# Design review: a minibinder for a phage portal protein

The target was a phage portal protein from Bacillota, possibly a single domain of it.

Target sequence: MTSKIKNAVTKAIHNLFGDDYAVYTAYTEQGFSEPCFIVEMFPLNVQSTNSFLDDETQTVRIRYVPKDISQDEFIDVAEKLRNLFLYNPLVLSDGMRIRSFSIDFSLENYTLVTELVYNYTIKVRNESTYDKAEDLILGGDL

Starting binder sequence: SPLPPLNIRFRGGDLELLSMTLEILEFVAKARRQPPSEAEVAEYRAKAKALYAMMDPEQRAPFERFLRQVREQ

Folding the sequences together gives this model.
Amino acid sequence: MTSKIKNAVTKAIHNLFGDDYAVYTAYTEQGFSEPCFIVEMFPLNVQSTNSFLDDETQTVRIRYVPKDISQDEFIDVAEKLRNLFLYNPLVLSDGMRIRSFSIDFSLENYTLVTELVYNYTIKVRNESTYDKAEDLILGGDL
Amino acid sequence: SPLPPLNIRFRGGDLELLSMTLEILEFVAKARRQPPSEAEVAEYRAKAKALYAMMDPEQRAPFERFLRQVREQ
């Protein structure tokens, strides 16, 4: 899921802002071309709901690195990111749709950081296999 | 020399407080390249004071540190 979310967020930013803004997902020794976005994935949080389902929480930070400090440019970027991610589901490569219902902004060392939190449930076992009834009898979930 | 660090969080997509803070940052960044007039400095100080009054304690602490470091340069 983490890679699918990272790729979908990266694609959404690129589609909205175009080629004038590089989008990075990893640091390089060559540095970053400004202006740019850096997509930062927090460690995945996983909680088991039952033997079939996990609840996952994926925090994403989108760092906008400007060429120059500009109130108008930062606000334009912030408004665009808010509209893009709060009013539209994120569509993953497998067709799954997830939403962030909150957005926070931060200023960090003259970069604009936008934080998104995705909460979703995934299947970890297929209910269509009859072997699952046998697992429940044996207390595999306990 | 590098600009003083400023690390502030704005909840719930609050663009008004973010915008006011960015106005202060923009002024500081421009002032390092072109010396501001006395009138511009006075306007900056008034805006910084008004912004400080609107901030919560978690925002005020890093903002105070930023302003102090700007003054020392």

All structures, and all judgments of whether a mutation strengthened, weakened or maintained binding, came from computation rather than measurement.

## The start of the first helix and the adjoining loop

The first variant carried L15→R, and computed binding went down. In the binder's first helix, leucine had rested against the target's E79, R82 and F105. Arginine formed a salt bridge with E79, but gave up the F105 contact and brought its positive charge close to R82. Repulsion and lost hydrophobic packing probably outweighed the new ion pair.

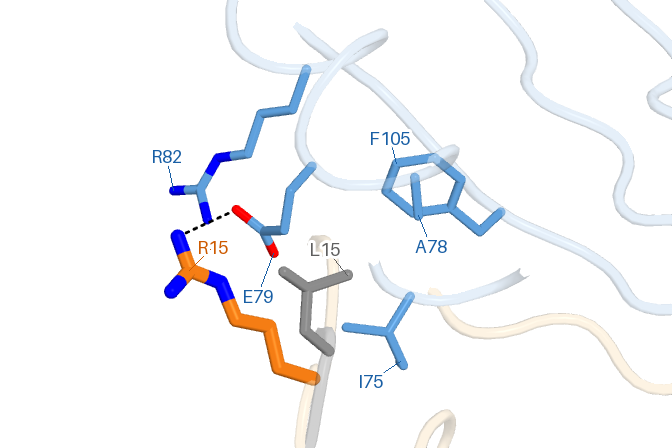
L15→R beside target E79, R82 and F105, with the old side chain in gray, the new one in orange and target residues in blue. Dashes in these pictures mark polar contacts in a single prediction; the discussion ignores those that don't recur across predictions.

With R11→P, in the loop after the binder's strand, the modelled interface improved. Arginine had only grazed target D104, and proline made similarly faint contact with I103 and D104, so contacts did not explain the gain. Proline restricts the backbone and may have steadied the loop. This variant became the parent sequence.

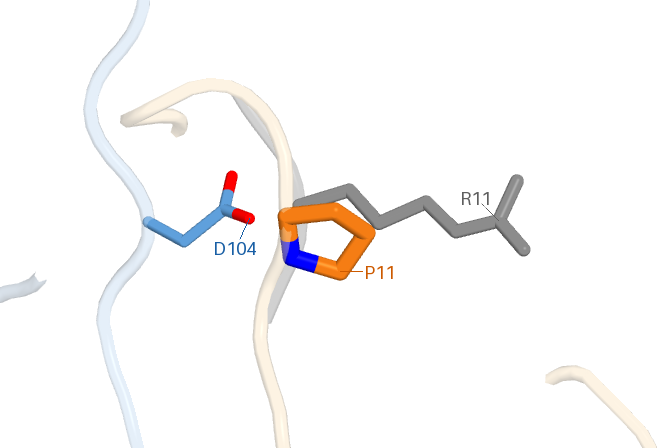
R11→P near target D104.

## Around the target's L107, N109 and Y110

P5→G, in the binder's N-terminal loop, left computed binding essentially unchanged. Both residues merely brushed target N109 and Y110. Elsewhere, binder L3 lost its backbone hydrogen bond to Y110, R9 its salt bridge to target E115, and L25 its contact with target I69, which suggested that these interactions mattered little. The mutation was not kept.

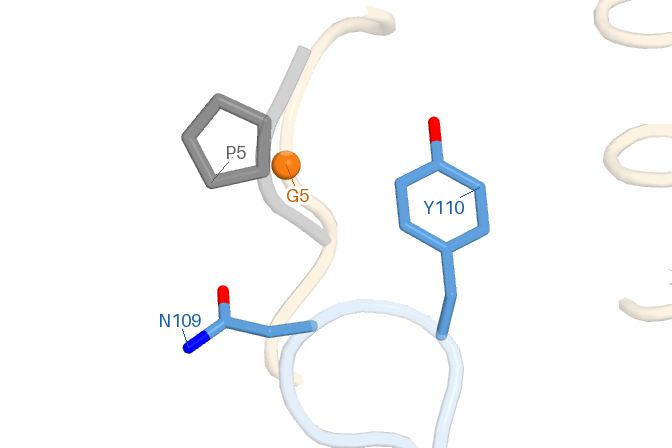
P5→G alongside target N109 and Y110.

The variant combining L3→Y and I8→Y ranked far lower than the parent sequence. Binder L3 had lain against target Y110 and hydrogen-bonded to it through the backbone, while I8, in the strand, had paired with the backbone of target L107. The variant could not be placed reliably on the target. Bulky rings may have disturbed the strand's approach, but neither mutation was tested alone.

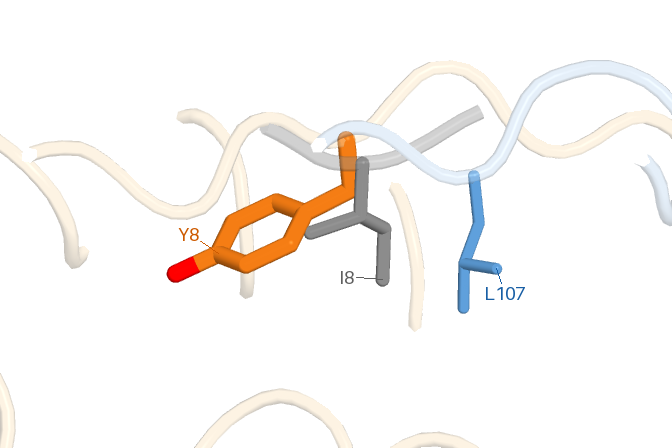
I8→Y next to target L107.

F66→W, in the binder's third helix, was expected to reduce affinity. Either ring made only marginal contact with target Y110, and binder L15 gained a contact with target A78. Neither observation accounted for the decline, though the larger ring may have fitted less well within the binder's own fold.

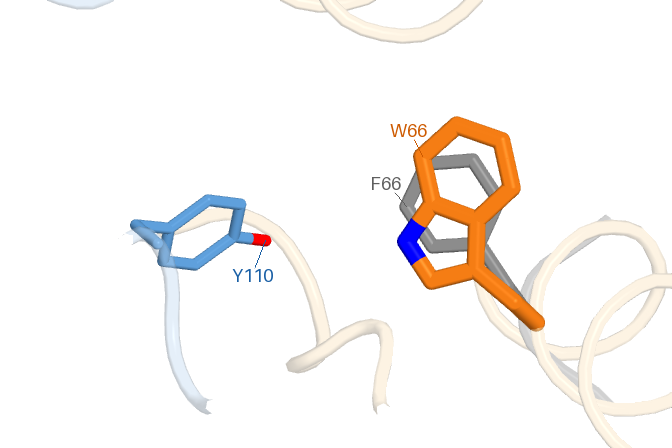
F66→W near target Y110.

## The first helix and the loops flanking the strand

Computed binding fell with E23→Q, in the binder's first helix. Glutamate and glutamine both leaned on target Q71, so the contacts offered no explanation. Because the two side chains are nearly the same shape, the loss of negative charge was a plausible cause.

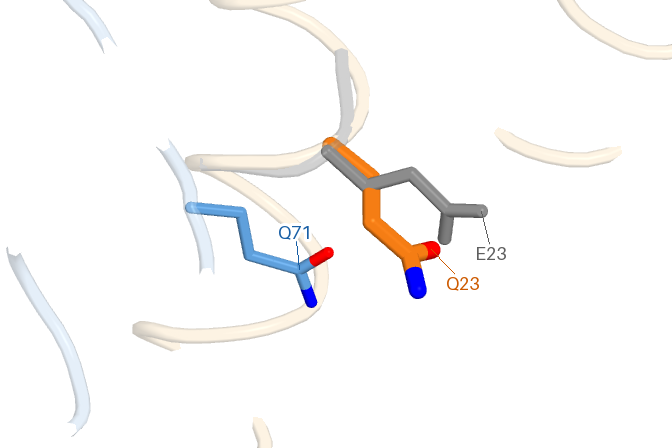
E23→Q beside target Q71.

P5→R and M20→R together were predicted to boost binding. In the N-terminal loop, R5 stayed faintly in touch with target N109 but no longer with Y110, while helix position 20 had no consistent target contact before or after. Binder R9 gained packing against target S106, and the L3 hydrogen bond, R9 salt bridge and L25 contact lost with P5→G disappeared here too. Added positive charge may have suited the acidic target, although neither mutation could be credited separately. Both entered the parent sequence.

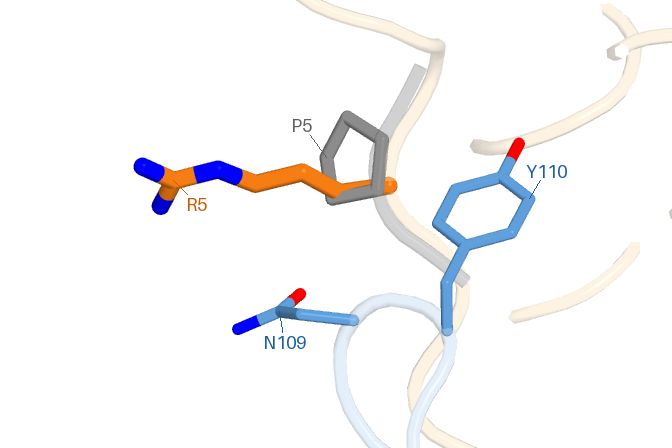
P5→R with target N109 and Y110.

After G12→V, the modelled interface deteriorated sharply. In the loop between the binder's strand and first helix, glycine had made backbone hydrogen bonds to target I103 and D104. Valine retained only the D104 bond, and neighbouring G13 lost its bond to target R82. The turn probably needed a backbone shape that is easy for glycine and strained for a β-branched residue.

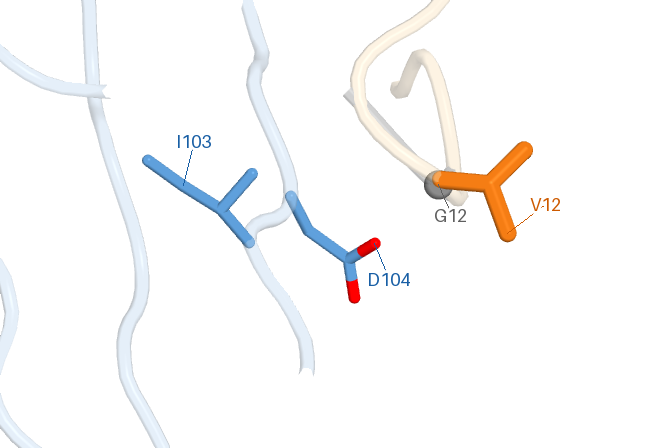
G12→V next to target I103 and D104.

## The hydrophobic patch around the target's F74, F105 and L107

Pairing F10→K with L25→V was expected to reduce affinity greatly. On the binder's strand, lysine preserved the backbone hydrogen bond to target F105 but lost phenylalanine's packing against F105 and L107. In the first helix, V25 still met target Y110 and also reached I69. Binder I8, L15 and L18 lost packing against target L107, R82 and F105, respectively, though L15 gained A78. A charge on this nonpolar surface was the likelier cause, but the effects were not separated.

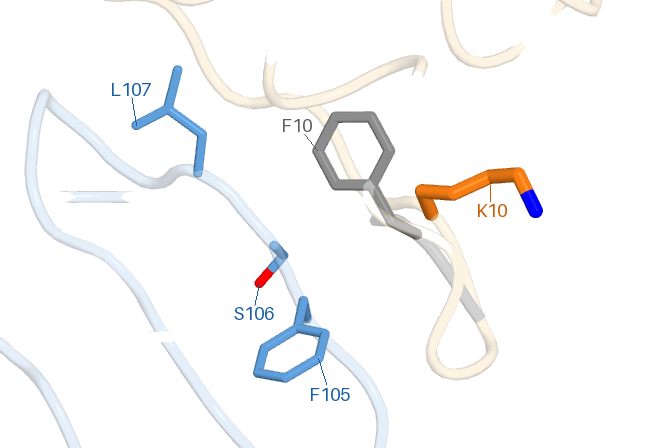
F10→K against target F105, S106 and L107.

L25→M ranked about level with the parent sequence. Leucine had contacted target Y110, and the longer, more flexible methionine extended to F74 and L107 as well. Touching more of the patch brought no predicted benefit, and leucine stayed.

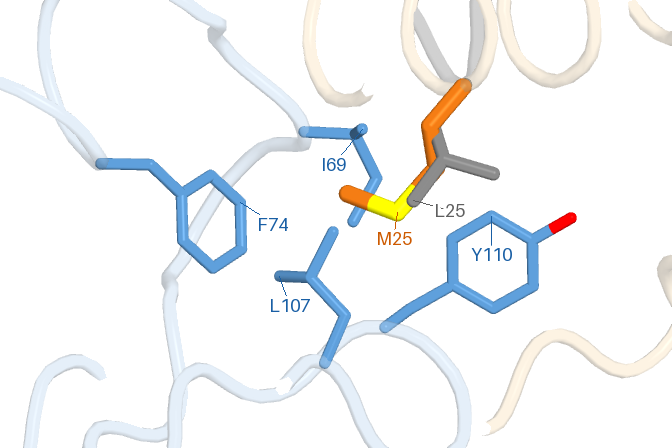
L25→M among target I69, F74, L107 and Y110.

When F10→V was combined with L22→I, computed binding dropped steeply. Binder V10 held its backbone bond and packing with target F105 but fell short of L107, and binder R9 lost contact with target S106. In the first helix, I22 kept leucine's contacts with target Q71, F74 and L107, but not I75. This variant alone could not show how much each mutation cost.

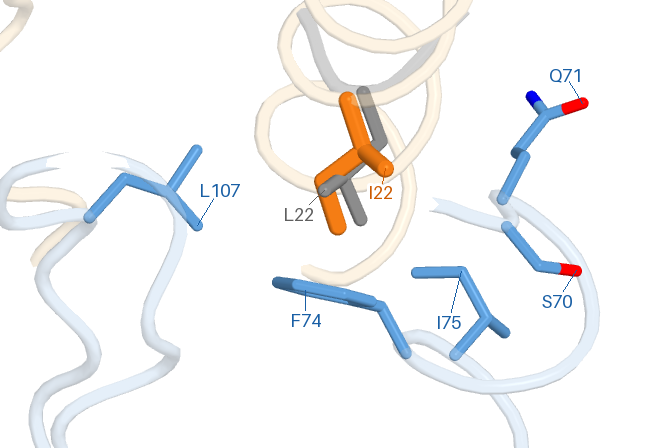
L22→I facing target Q71, F74, I75 and L107.

L22→D was predicted to diminish binding severely. Leucine had sat against target Q71, F74, I75 and L107, whereas the aspartate variant had no dependable bound arrangement. Burying a carboxylate against these mostly nonpolar residues would strip away its water without supplying a countercharge, a likely reason for the result.

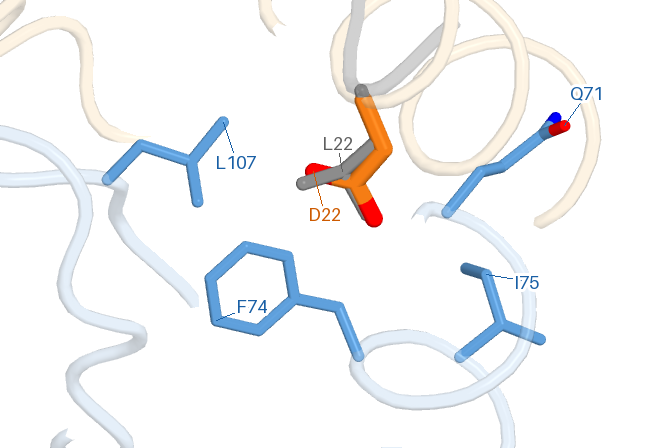
L22→D laid onto the parent sequence's pose, with target Q71, F74, I75 and L107.

With T21→W, also in the first helix, the modelled interface deteriorated greatly. Threonine had fitted against target L107, which tryptophan hardly touched. Binder L6 gained contacts with target L107 and Y110, but binder N7 lost its hydrogen bond to the target's N109 backbone, and I8 its packing against L107. The large ring may have displaced the binder's strand.

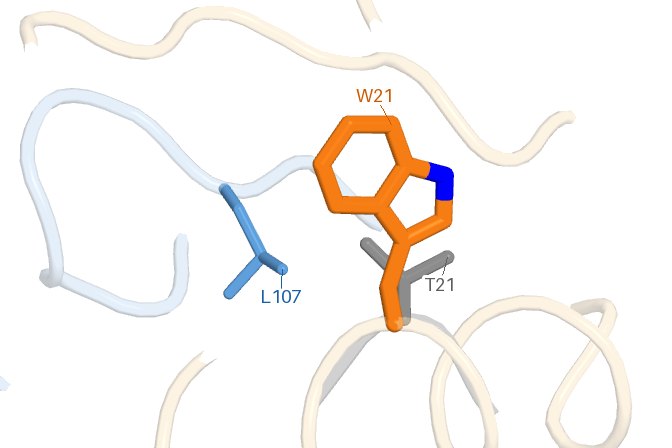
T21→W beside target L107.

On its own, F10→V ranked lower. Valine again kept its interactions with target F105 while losing L107, and binder R9 again lost target S106. Phenylalanine's ability to span F105 and L107 therefore seemed important. The decline was smaller than for the earlier pair, implying that L22→I had added a penalty in that setting.

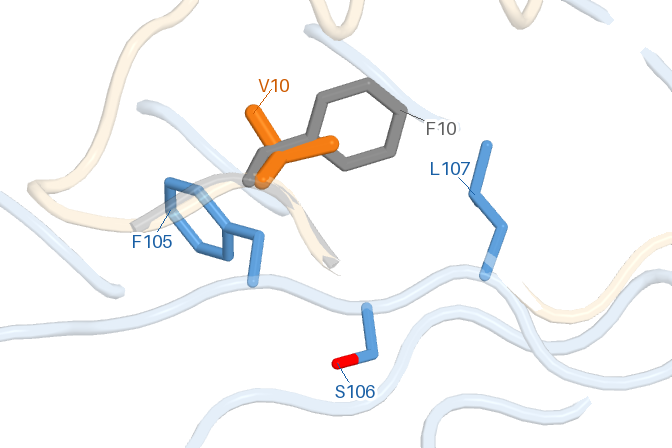
F10→V against target F105, S106 and L107.

The combination of L6→K and L18→R sent computed binding far down. Binder L6, in the N-terminal loop, had shared a backbone hydrogen bond with target N109, and L18, in the first helix, had nestled among target I75, F105, L107 and L112. No trustworthy placement emerged for the variant. Arginine in that hydrophobic pocket was the more obvious suspect, although a contribution from K6 could not be excluded.

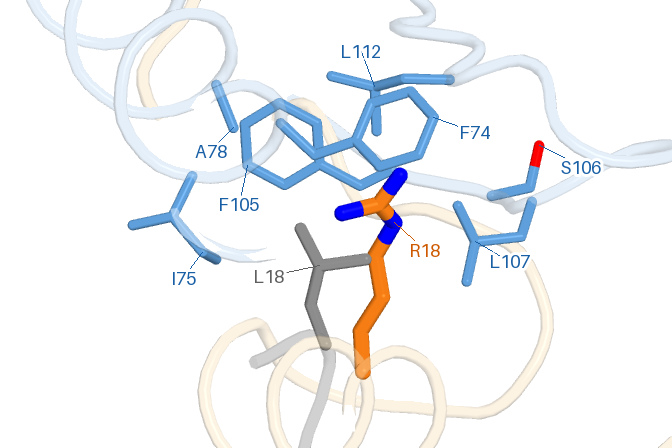
L18→R laid onto the parent sequence's pose, with target I75, F105, L107 and L112.

L22→A was expected to enhance affinity. Alanine kept the contacts with target Q71 and F74 and gave up I75 and L107. Meanwhile, binder N7, F10 and L25 gained packing against target E108, S106 and L107, respectively, while binder I8 lost packing against L107 and R9 against S106. A small nonpolar residue may have let the helix settle more comfortably, without isoleucine's branching or aspartate's charge. Since alanine also lacked the I75 contact, that loss alone was unlikely to explain isoleucine's apparent cost. The mutation was kept.

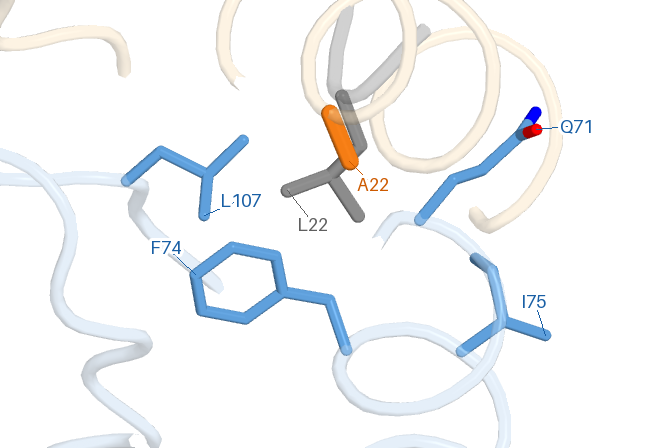
L22→A facing target Q71, F74, I75 and L107.

## The interface as a whole

The best design carried P5→R, R11→P, M20→R and L22→A. It ranked far higher than the starting binder, and its interface was predicted with confidence.

Final binder sequence: SPLPRLNIRFPGGDLELLSRTAEILEFVAKARRQPPSEAEVAEYRAKAKALYAMMDPEQRAPFERFLRQVREQ

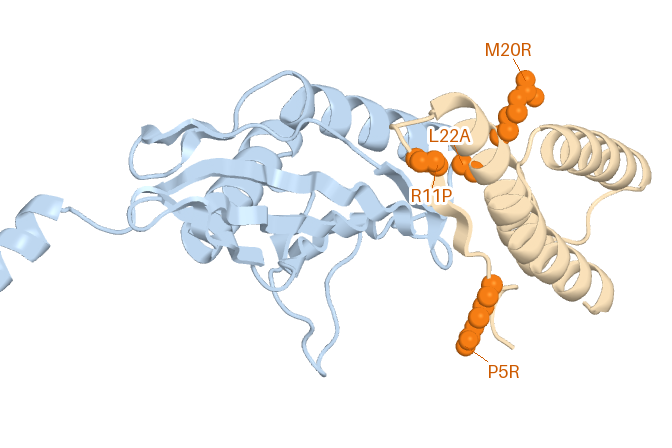
The final complex, with the target in pale blue, the binder in pale orange and side chains that differ from the start as orange spheres.

The predictions favored a binder that paired a short strand with the target's strand and covered the neighbouring hydrophobic patch with a helix. Binder I8 and F10 supplied backbone hydrogen bonds to target L107 and F105, flanked by bonds from L6 and N7 to target N109 and from G12 and G13 to target D104 and I103. Binder R9 added salt bridges to target D104 and E115. Among the residues tried, the preferences were an aromatic ring at position 10, proline at 11 and glycine at 12.

Along the binder's first helix, the favored pattern was leucine at 15 and 18, a compact threonine at 21, alanine at 22 and glutamate at 23, with either leucine or methionine at 25. Arginines at the peripheral positions 5 and 20 were favored as a pair.

The predictions argued against charged side chains facing the patch at binder positions 15 and 22, and probably at 10 and 18, where charges were tested only alongside other mutations. They also disfavored valine at 10 or 12, tryptophan at 21 or 66, and tyrosines together at 3 and 8. Overall, the modelled interface seemed to benefit more from intact backbone pairing and well-fitted nonpolar side chains than from added bulk.